The target was a MORN repeat protein from a Bacteroidota bacterium. The site addressed by the binder, a nanobody, lay mostly on β-strands rich in aromatic and aliphatic side chains.

Target sequence: MKKISIFIFFFAFNISVNAQTSSTSTSKTGCVVGDCIGMTGKYLFENGDKYNGEWVNGLRNGYGRYDYHTGEWYLGDFKNDTIAGQGNYRLLDGSWISGKWSNYILVAPGKETDPKYLNYKIPVMAKKSEVK

Starting nanobody: QVKLQESGGGLVQPGGSLRLSCASSVPLLRFIAMGWYRQAPGKQRELVAGIKSSGRTNYADSVKGRFTISRDDAKNTVFLQMNSLTTEDTAVYYCNALQVTRSGLKEYWGQGTQVTVSS

Predicted complex (target, then binder):
Amino acid sequence: MKKISIFIFFFAFNISVNAQTSSTSTSKTGCVVGDCIGMTGKYLFENGDKYNGEWVNGLRNGYGRYDYHTGEWYLGDFKNDTIAGQGNYRLLDGSWISGKWSNYILVAPGKETDPKYLNYKIPVMAKKSEVK
Amino acid sequence: QVKLQESGGGLVQPGGSLRLSCASSVPLLRFIAMGWYRQAPGKQRELVAGIKSSGRTNYADSVKGRFTISRDDAKNTVFLQMNSLTTEDTAVYYCNALQVTRSGLKEYWGQGTQVTVSS
Repeated sequence: MKKISIFIFFFAFNISVNAQTSSTSTSKTGCVVGDCIGMTGKYLFENGDKYNGEWVNGLRNGYGRYDYHTGEWYLGDFKNDTIAGQGNYRLLDGSWISGKWSNYILVAPGKETDPKYLNYKIPVMAKKSEVK
Repeated sequence: QVKLQESGGGLVQPGGSLRLSCASSVPLLRFIAMGWYRQAPGKQRELVAGIKSSGRTNYADSVKGRFTISRDDAKNTVFLQMNSLTTEDTAVYYCNALQVTRSGLKEYWGQGTQVTVSS
């Protein structure tokens, strides 16, 4: 289990960030909204991470939002399950690291992100009518 | 593997100066942020200064105007210039770096360097 020290890393965790609060919800994991193969869909990971965005061949690809269970999140481009392209990484202190990414590495820092990126919305796919 | 190595600590009189260095075994562009933390005996580790990949810096209120963080990407090194030191600055100083990974932020820590401010 990888621990990020809440009291020690001020830039990312400037606010008292509790270790993961145990969720009392037994949410289903996997593709929970839309289509997580070749369209737009929301996927819940077993570790509590979430992805909501575009997919190609069952991989995150295109525009999307990835929420880490630790509270950080990324909004921007993905390529084959990696952070790649233009995007914004939100730190727990409310700041952003923005620019061009390649395989999780920021390779060209951008200008500080306008708060408008906080209004990201992904189209909701129509629910199929299915019984258990 | 990523390694961070601090240097430049030591004994200094009040009012004096020290410059700490943190050498990285990998290019600094790997990290979205780096910083210096300190821990005095019996106290919690606290952030002293940080620098993001954008070049933005921030400082603890107790060190603003006295300490300066900087980086030299060609040398894979982050510095902490400490001026006007007081006995309250006595602590072990740690270098820290953050890397974005598939599973979130990964922290790297140095082993620390002792700074002692004493007459």

All complexes were modeled, and every outcome was a prediction rather than a measurement. Numbering is sequential along each chain and follows no antibody scheme. Each round mutated the best design so far, called the parent.

Round 1 combined S53G in CDR2 with L98I in CDR3. S53 grazed target I97, L106 and P109, while L98 had no persistent contact. The variant scored below the parent and could not be placed reliably. Glycine may have loosened CDR2, although the two mutations were not separated.

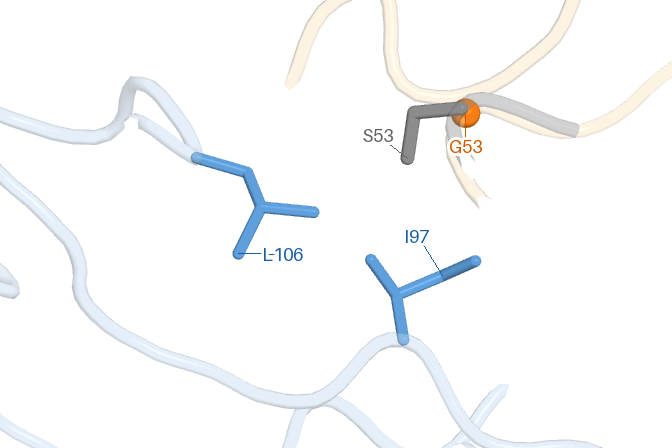
S53G beside target I97 and L106, with the old side chain gray, the new orange and target residues blue. In every panel, a dashed line is a polar contact in that particular model; the discussion ignores those that don't recur across predictions.

Round 2 introduced V100Y and S103R into CDR3, where V100 nestled against target Y89, W101 and Y104, and S103 brushed target Y68. Predicted binding was greatly reduced, and no dependable pose emerged. Tyrosine was possibly too large for the aromatic niche that held valine.

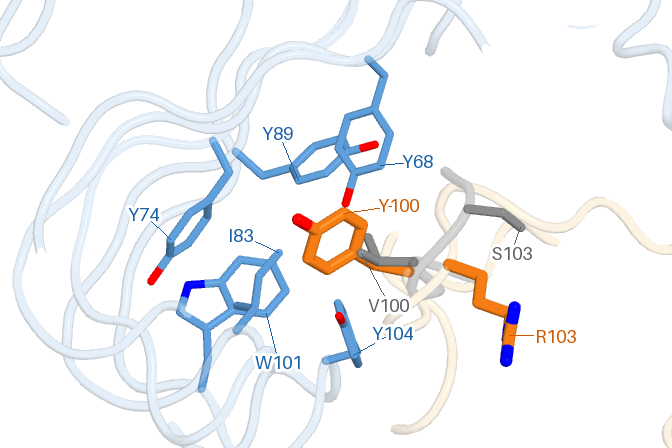
V100Y and S103R laid onto the parent's pose, with target Y68, Y74, I83, Y89, W101 and Y104.

In round 3, L29F altered a CDR1 residue lightly touching target I105 and L106, and T101S altered one with a backbone hydrogen bond to target Y68. The pair came out far behind in the prediction, its placement uncertain. Both mutations preserved chemical character, suggesting that shape mattered at one position or both.

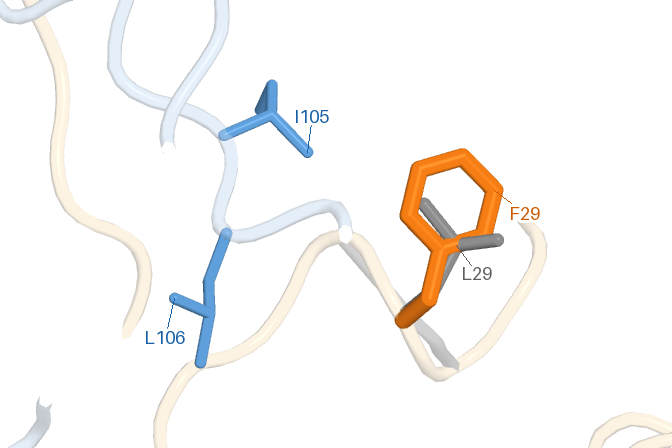
L29F laid onto the parent's pose, near target I105 and L106.

Round 4 paired I32P in CDR1 with R102S in CDR3. I32 rested on target I97 and W101. R102 lay against target Y104 and hydrogen-bonded to the backbone of target D81, but sat near the positive target R60. The variant scored far above the parent and replaced it. In a shifted pose, P32 retained the I97 contact and S102 the Y104 contact, while binder K52 lost its salt bridge to target D93 and its packing against I97. Proline may have stiffened CDR1, and serine may have relieved charge repulsion.

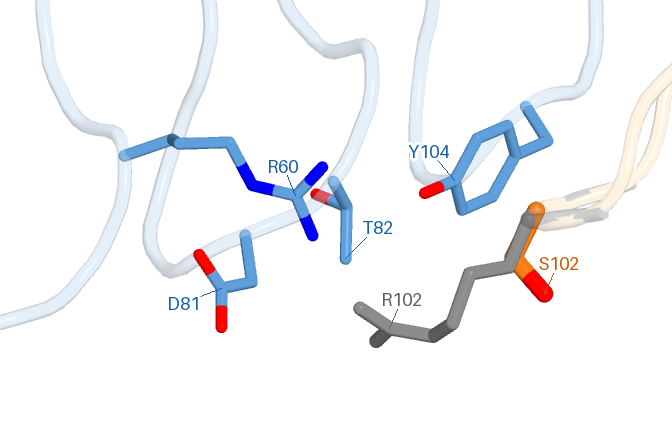
R102S among target R60, D81, T82 and Y104.

Round 5 applied S54D and G104Y to this new parent, in which S54 skimmed target P109 and G104 skimmed target Y68 and Y89. Predicted binding was sharply reduced, with no clear docking position. An aromatic ring may not have fitted where glycine approached the target's tyrosines.

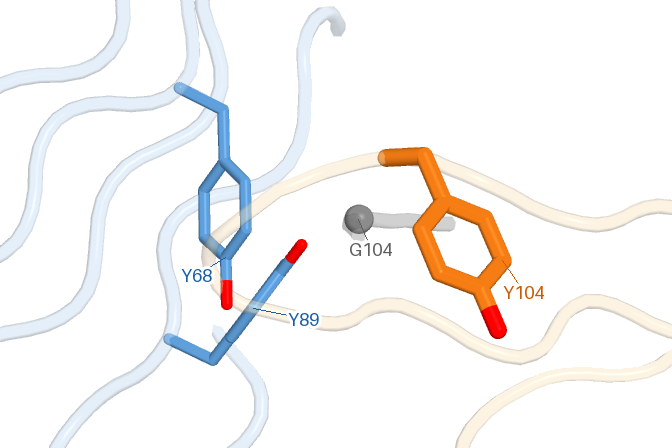
Binder G104Y laid onto the parent's pose, beside target Y68 and Y89.

S53L and T101I followed in round 6. S53 had marginal contact with target L106 and P109, as did T101 with target Y68 and Y104. The variant scored far below the parent. Its pose was too uncertain to show whether the lost hydroxyls or the added bulk mattered.

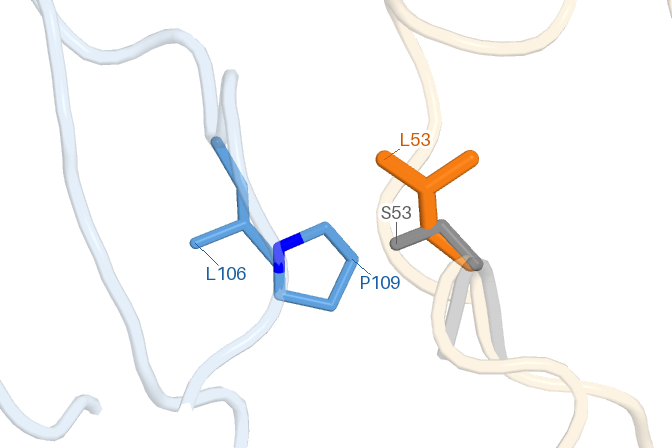
S53L laid onto the parent's pose, near target L106 and P109.

Round 7 tested L29Q and G104V. L29 now leaned on target I105, and G104 lay at the edge of target Y68 and Y89. The design fell far behind in the prediction and lacked a settled pose. Glutamine plausibly weakened a hydrophobic contact, while valine may have crowded CDR3.

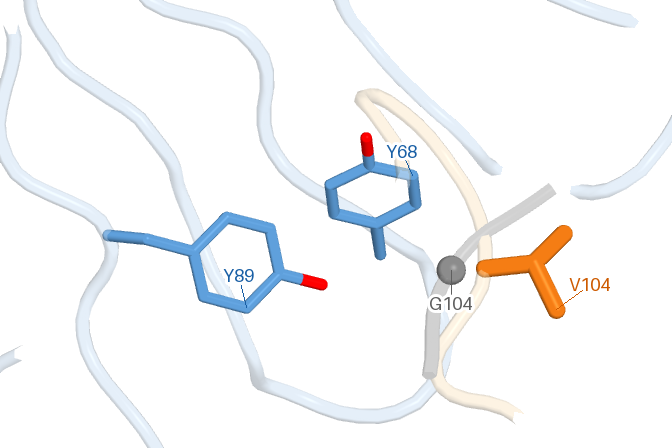
G104V laid onto the parent's pose, beside target Y68 and Y89.

In round 8, S54L replaced a serine just reaching target P109, and L105G removed a CDR3 side chain packed against target E72, Y89 and L91. Predicted binding was reduced. L54 gained packing against target P109, G110 and K111, and G105 made backbone hydrogen bonds to E72 and Y89, but these perhaps did not compensate for the missing leucine.

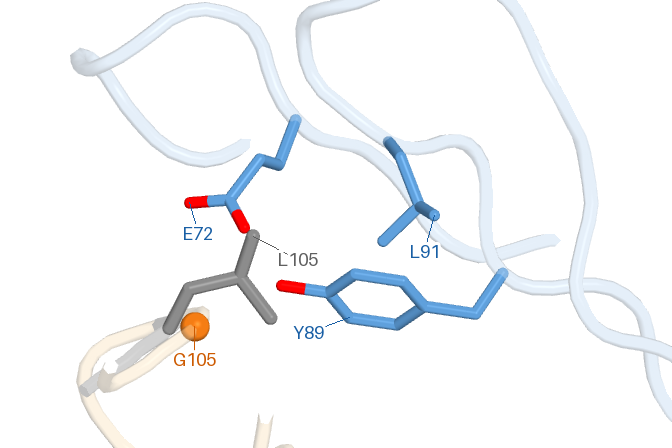
L105G with target E72, Y89 and L91.

Round 9 introduced two acids, R30E and S53D. R30 in CDR1 had grazed target I105, and S53 target L106 and P109. The variant scored far below the parent and could not be docked with confidence. Carboxylates, which are costly to strip of water, probably suited this nonpolar patch poorly.

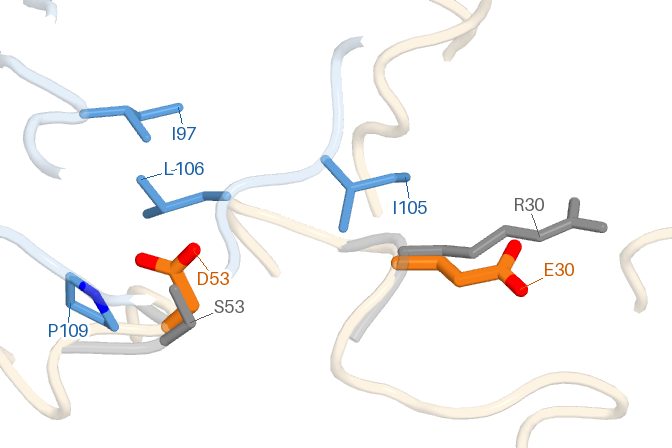
S53D and R30E laid onto the parent's pose, with target I97, I105, L106 and P109.

Round 10 combined K52L and S102E. K52 in CDR2 hydrogen-bonded to target S95, and S102 sat against target Y104. Predicted binding dropped steeply, leaving the pose unresolved. Leucine could not supply a side-chain hydrogen bond, and glutamate may have been unfavorable near target D81.

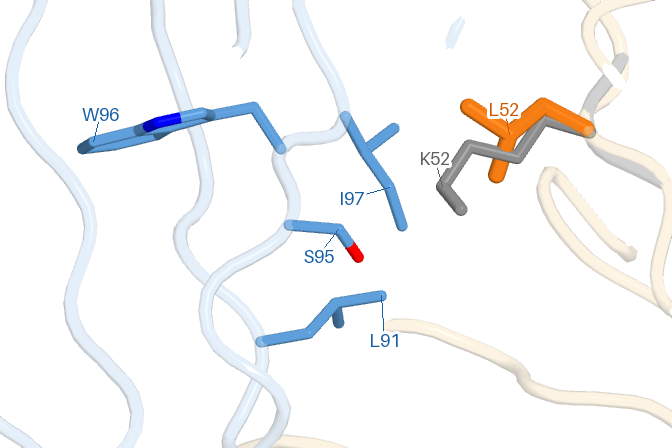
K52L laid onto the parent's pose, with target L91, S95, W96 and I97.

Round 11 made the mutations S53N and S103N at serines that lightly touched the target, the former at L106 and P109 and the latter at Y68. The pair came out far behind in the prediction. The pose shifted, with N53 packed against L106 and P109 and N103 still only brushing Y68. Pressing a polar amide against nonpolar residues may have been costly.

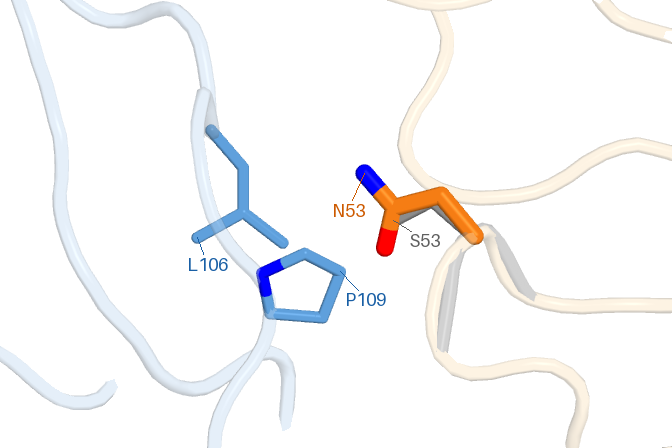
S53N near target L106 and P109, with the parent laid onto the new pose.

In round 12, S103L was joined by L105Q. S103 skirted target Y68, whereas L105 lay across target E72, Y89 and L91. The variant scored far below the parent and gave no trustworthy pose. Added bulk at binder position 103 or altered packing at 105 could have been responsible.

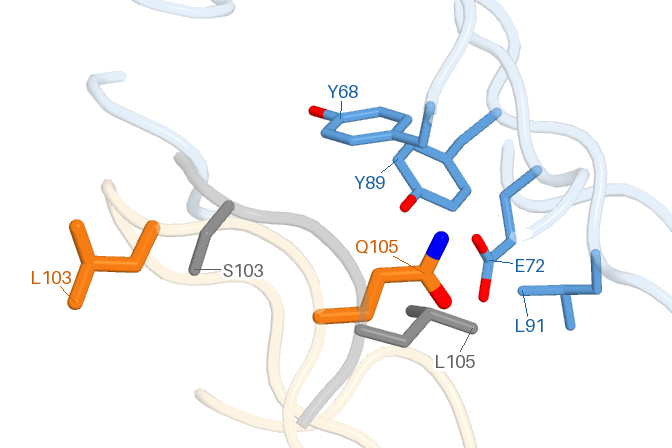
L105Q and S103L laid onto the parent's pose, with target Y68, E72, Y89 and L91.

Round 13 changed the flanks of CDR3 with L98G and E107K. L98 scarcely reached target L91, and E107 had no lasting contact. Predicted binding was improved, and both mutations were carried forward. Neither new residue steadily engaged the target, but binder K52 regained target I97, and binder L105 exchanged its packing against target E72 and Y89 for a backbone hydrogen bond to Y89. The benefit was presumably indirect, perhaps through loop conformation.

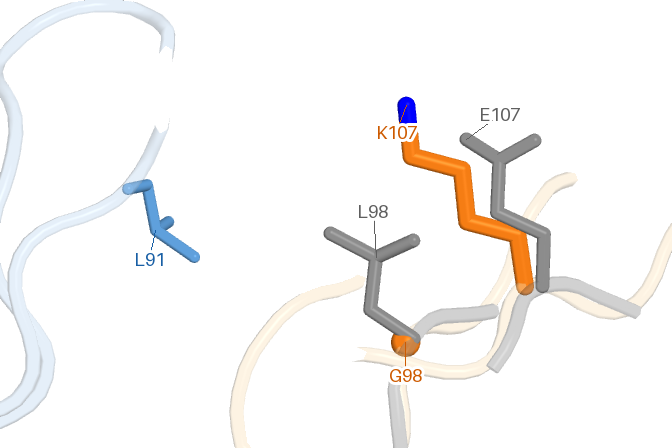
L98G and E107K, with target L91.

Round 14 brought S53I and S103L to the serines bordering target L106 and P109 and target Y68, respectively. This design scored far below its parent. I53 packed against L106 and P109, L103 remained peripheral, and binder K52 gained contact with target L91 and a salt bridge to target D93. However, binder L29 lost target I105 and binder P32 lost L106, suggesting that isoleucine had gained its contacts at the expense of CDR1.

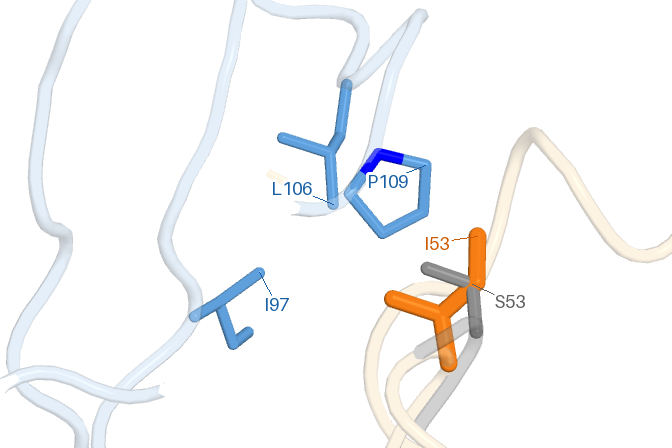
S53I beside target I97, L106 and P109.

Round 15 paired A33T in CDR1 with R56T in CDR2. A33 grazed target I97, and R56 formed a salt bridge with target E112. The variant came out ahead in the prediction and became the parent. T33 still only grazed I97, T56 made no stable contact, and binder K52 lost its packing against I97. The contacts did not explain the gain, although the salt bridge was evidently dispensable.

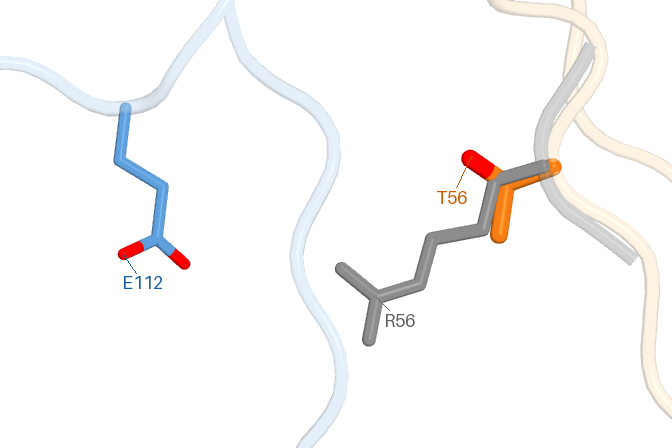
R56T and target E112.

T101K and G104L were introduced in round 16. T101 made a backbone hydrogen bond to target Y68, and G104 lightly met target Y68, E72 and Y89. Predicted binding was greatly reduced, and the placement was unreliable. As with tyrosine and valine, leucine may have crowded a position suited to glycine, though lysine could also have contributed.

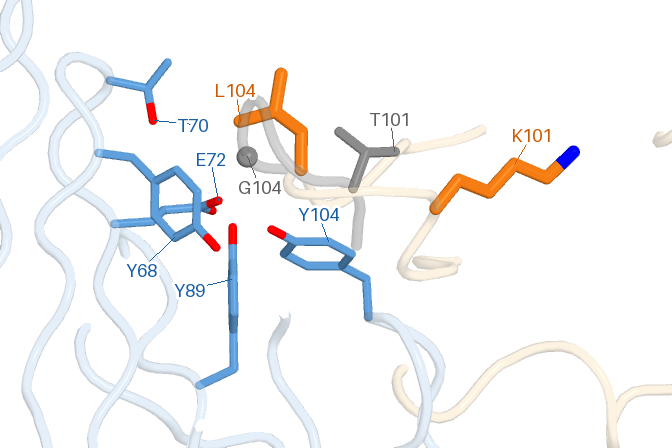
G104L and T101K laid onto the parent's pose, with target Y68, T70, E72, Y89 and Y104.

Round 17 combined the reversion S102R with L105N. S102 rested on target Y104, while L105 contacted target L91 and made backbone hydrogen bonds to target E72 and Y89. Predicted binding was essentially unchanged, so the parent was retained. R102 kept the Y104 contact and again bonded to the target D81 backbone near target R60. N105 packed against Y89 and kept that backbone bond, and binder T33 settled against target I97. Either the mutations offset each other, or arginine was less harmful than round 4 had suggested.

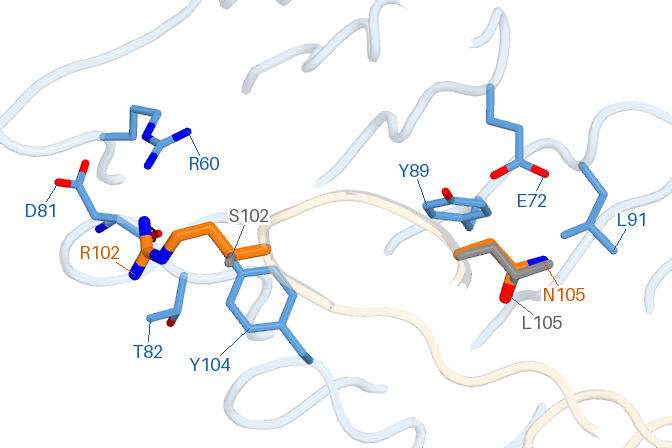
L105N and S102R with target R60, E72, D81, T82, Y89, L91 and Y104.

The best design overall came from round 15 and carried I32P, A33T, R56T, L98G, R102S and E107K. It scored far above the starting nanobody, with a confidently predicted interface.

Final sequence: QVKLQESGGGLVQPGGSLRLSCASSVPLLRFPTMGWYRQAPGKQRELVAGIKSSGTTNYADSVKGRFTISRDDAKNTVFLQMNSLTTEDTAVYYCNAGQVTSSGLKKYWGQGTQVTVSS

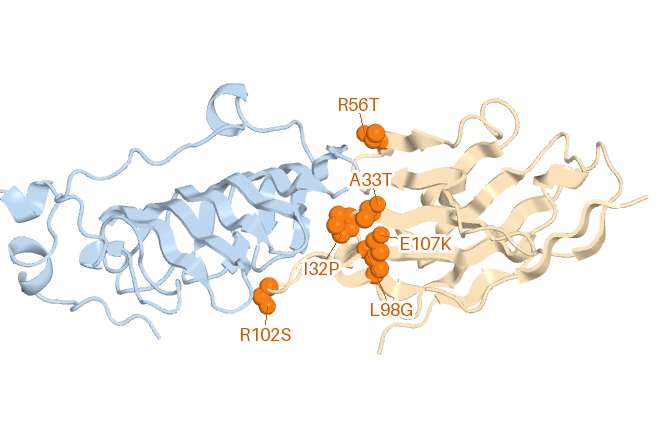
The final complex, with the target pale blue, the binder pale orange and the mutated side chains as orange spheres.

The predictions favored compact hydrophobic side chains on the target's strands: binder L29 on target I105, P32 on I97 and L106, V100 on Y89 and W101, and L105 on L91. Binder K52 added a hydrogen bond to target S95 and packing against W96, and a small S102 sat on target Y104. Backbone hydrogen bonds tied binder T101 to target Y68 and binder L105 to target E72 and Y89. Arginine at binder position 102 and asparagine at 105 were tolerated together, and neither starting salt bridge was required.

The predictions disfavored every variant that replaced binder S53, S54, S103 or G104, although these small residues touched the target only lightly. The same held for changes to binder L29, K52 or T101, an aromatic ring in place of V100, and acids beside target I105 and L106. Because mutations always came in pairs, these individual preferences remained inferences, but together they favored keeping the hydrophobic contacts intact and the residues bordering them small.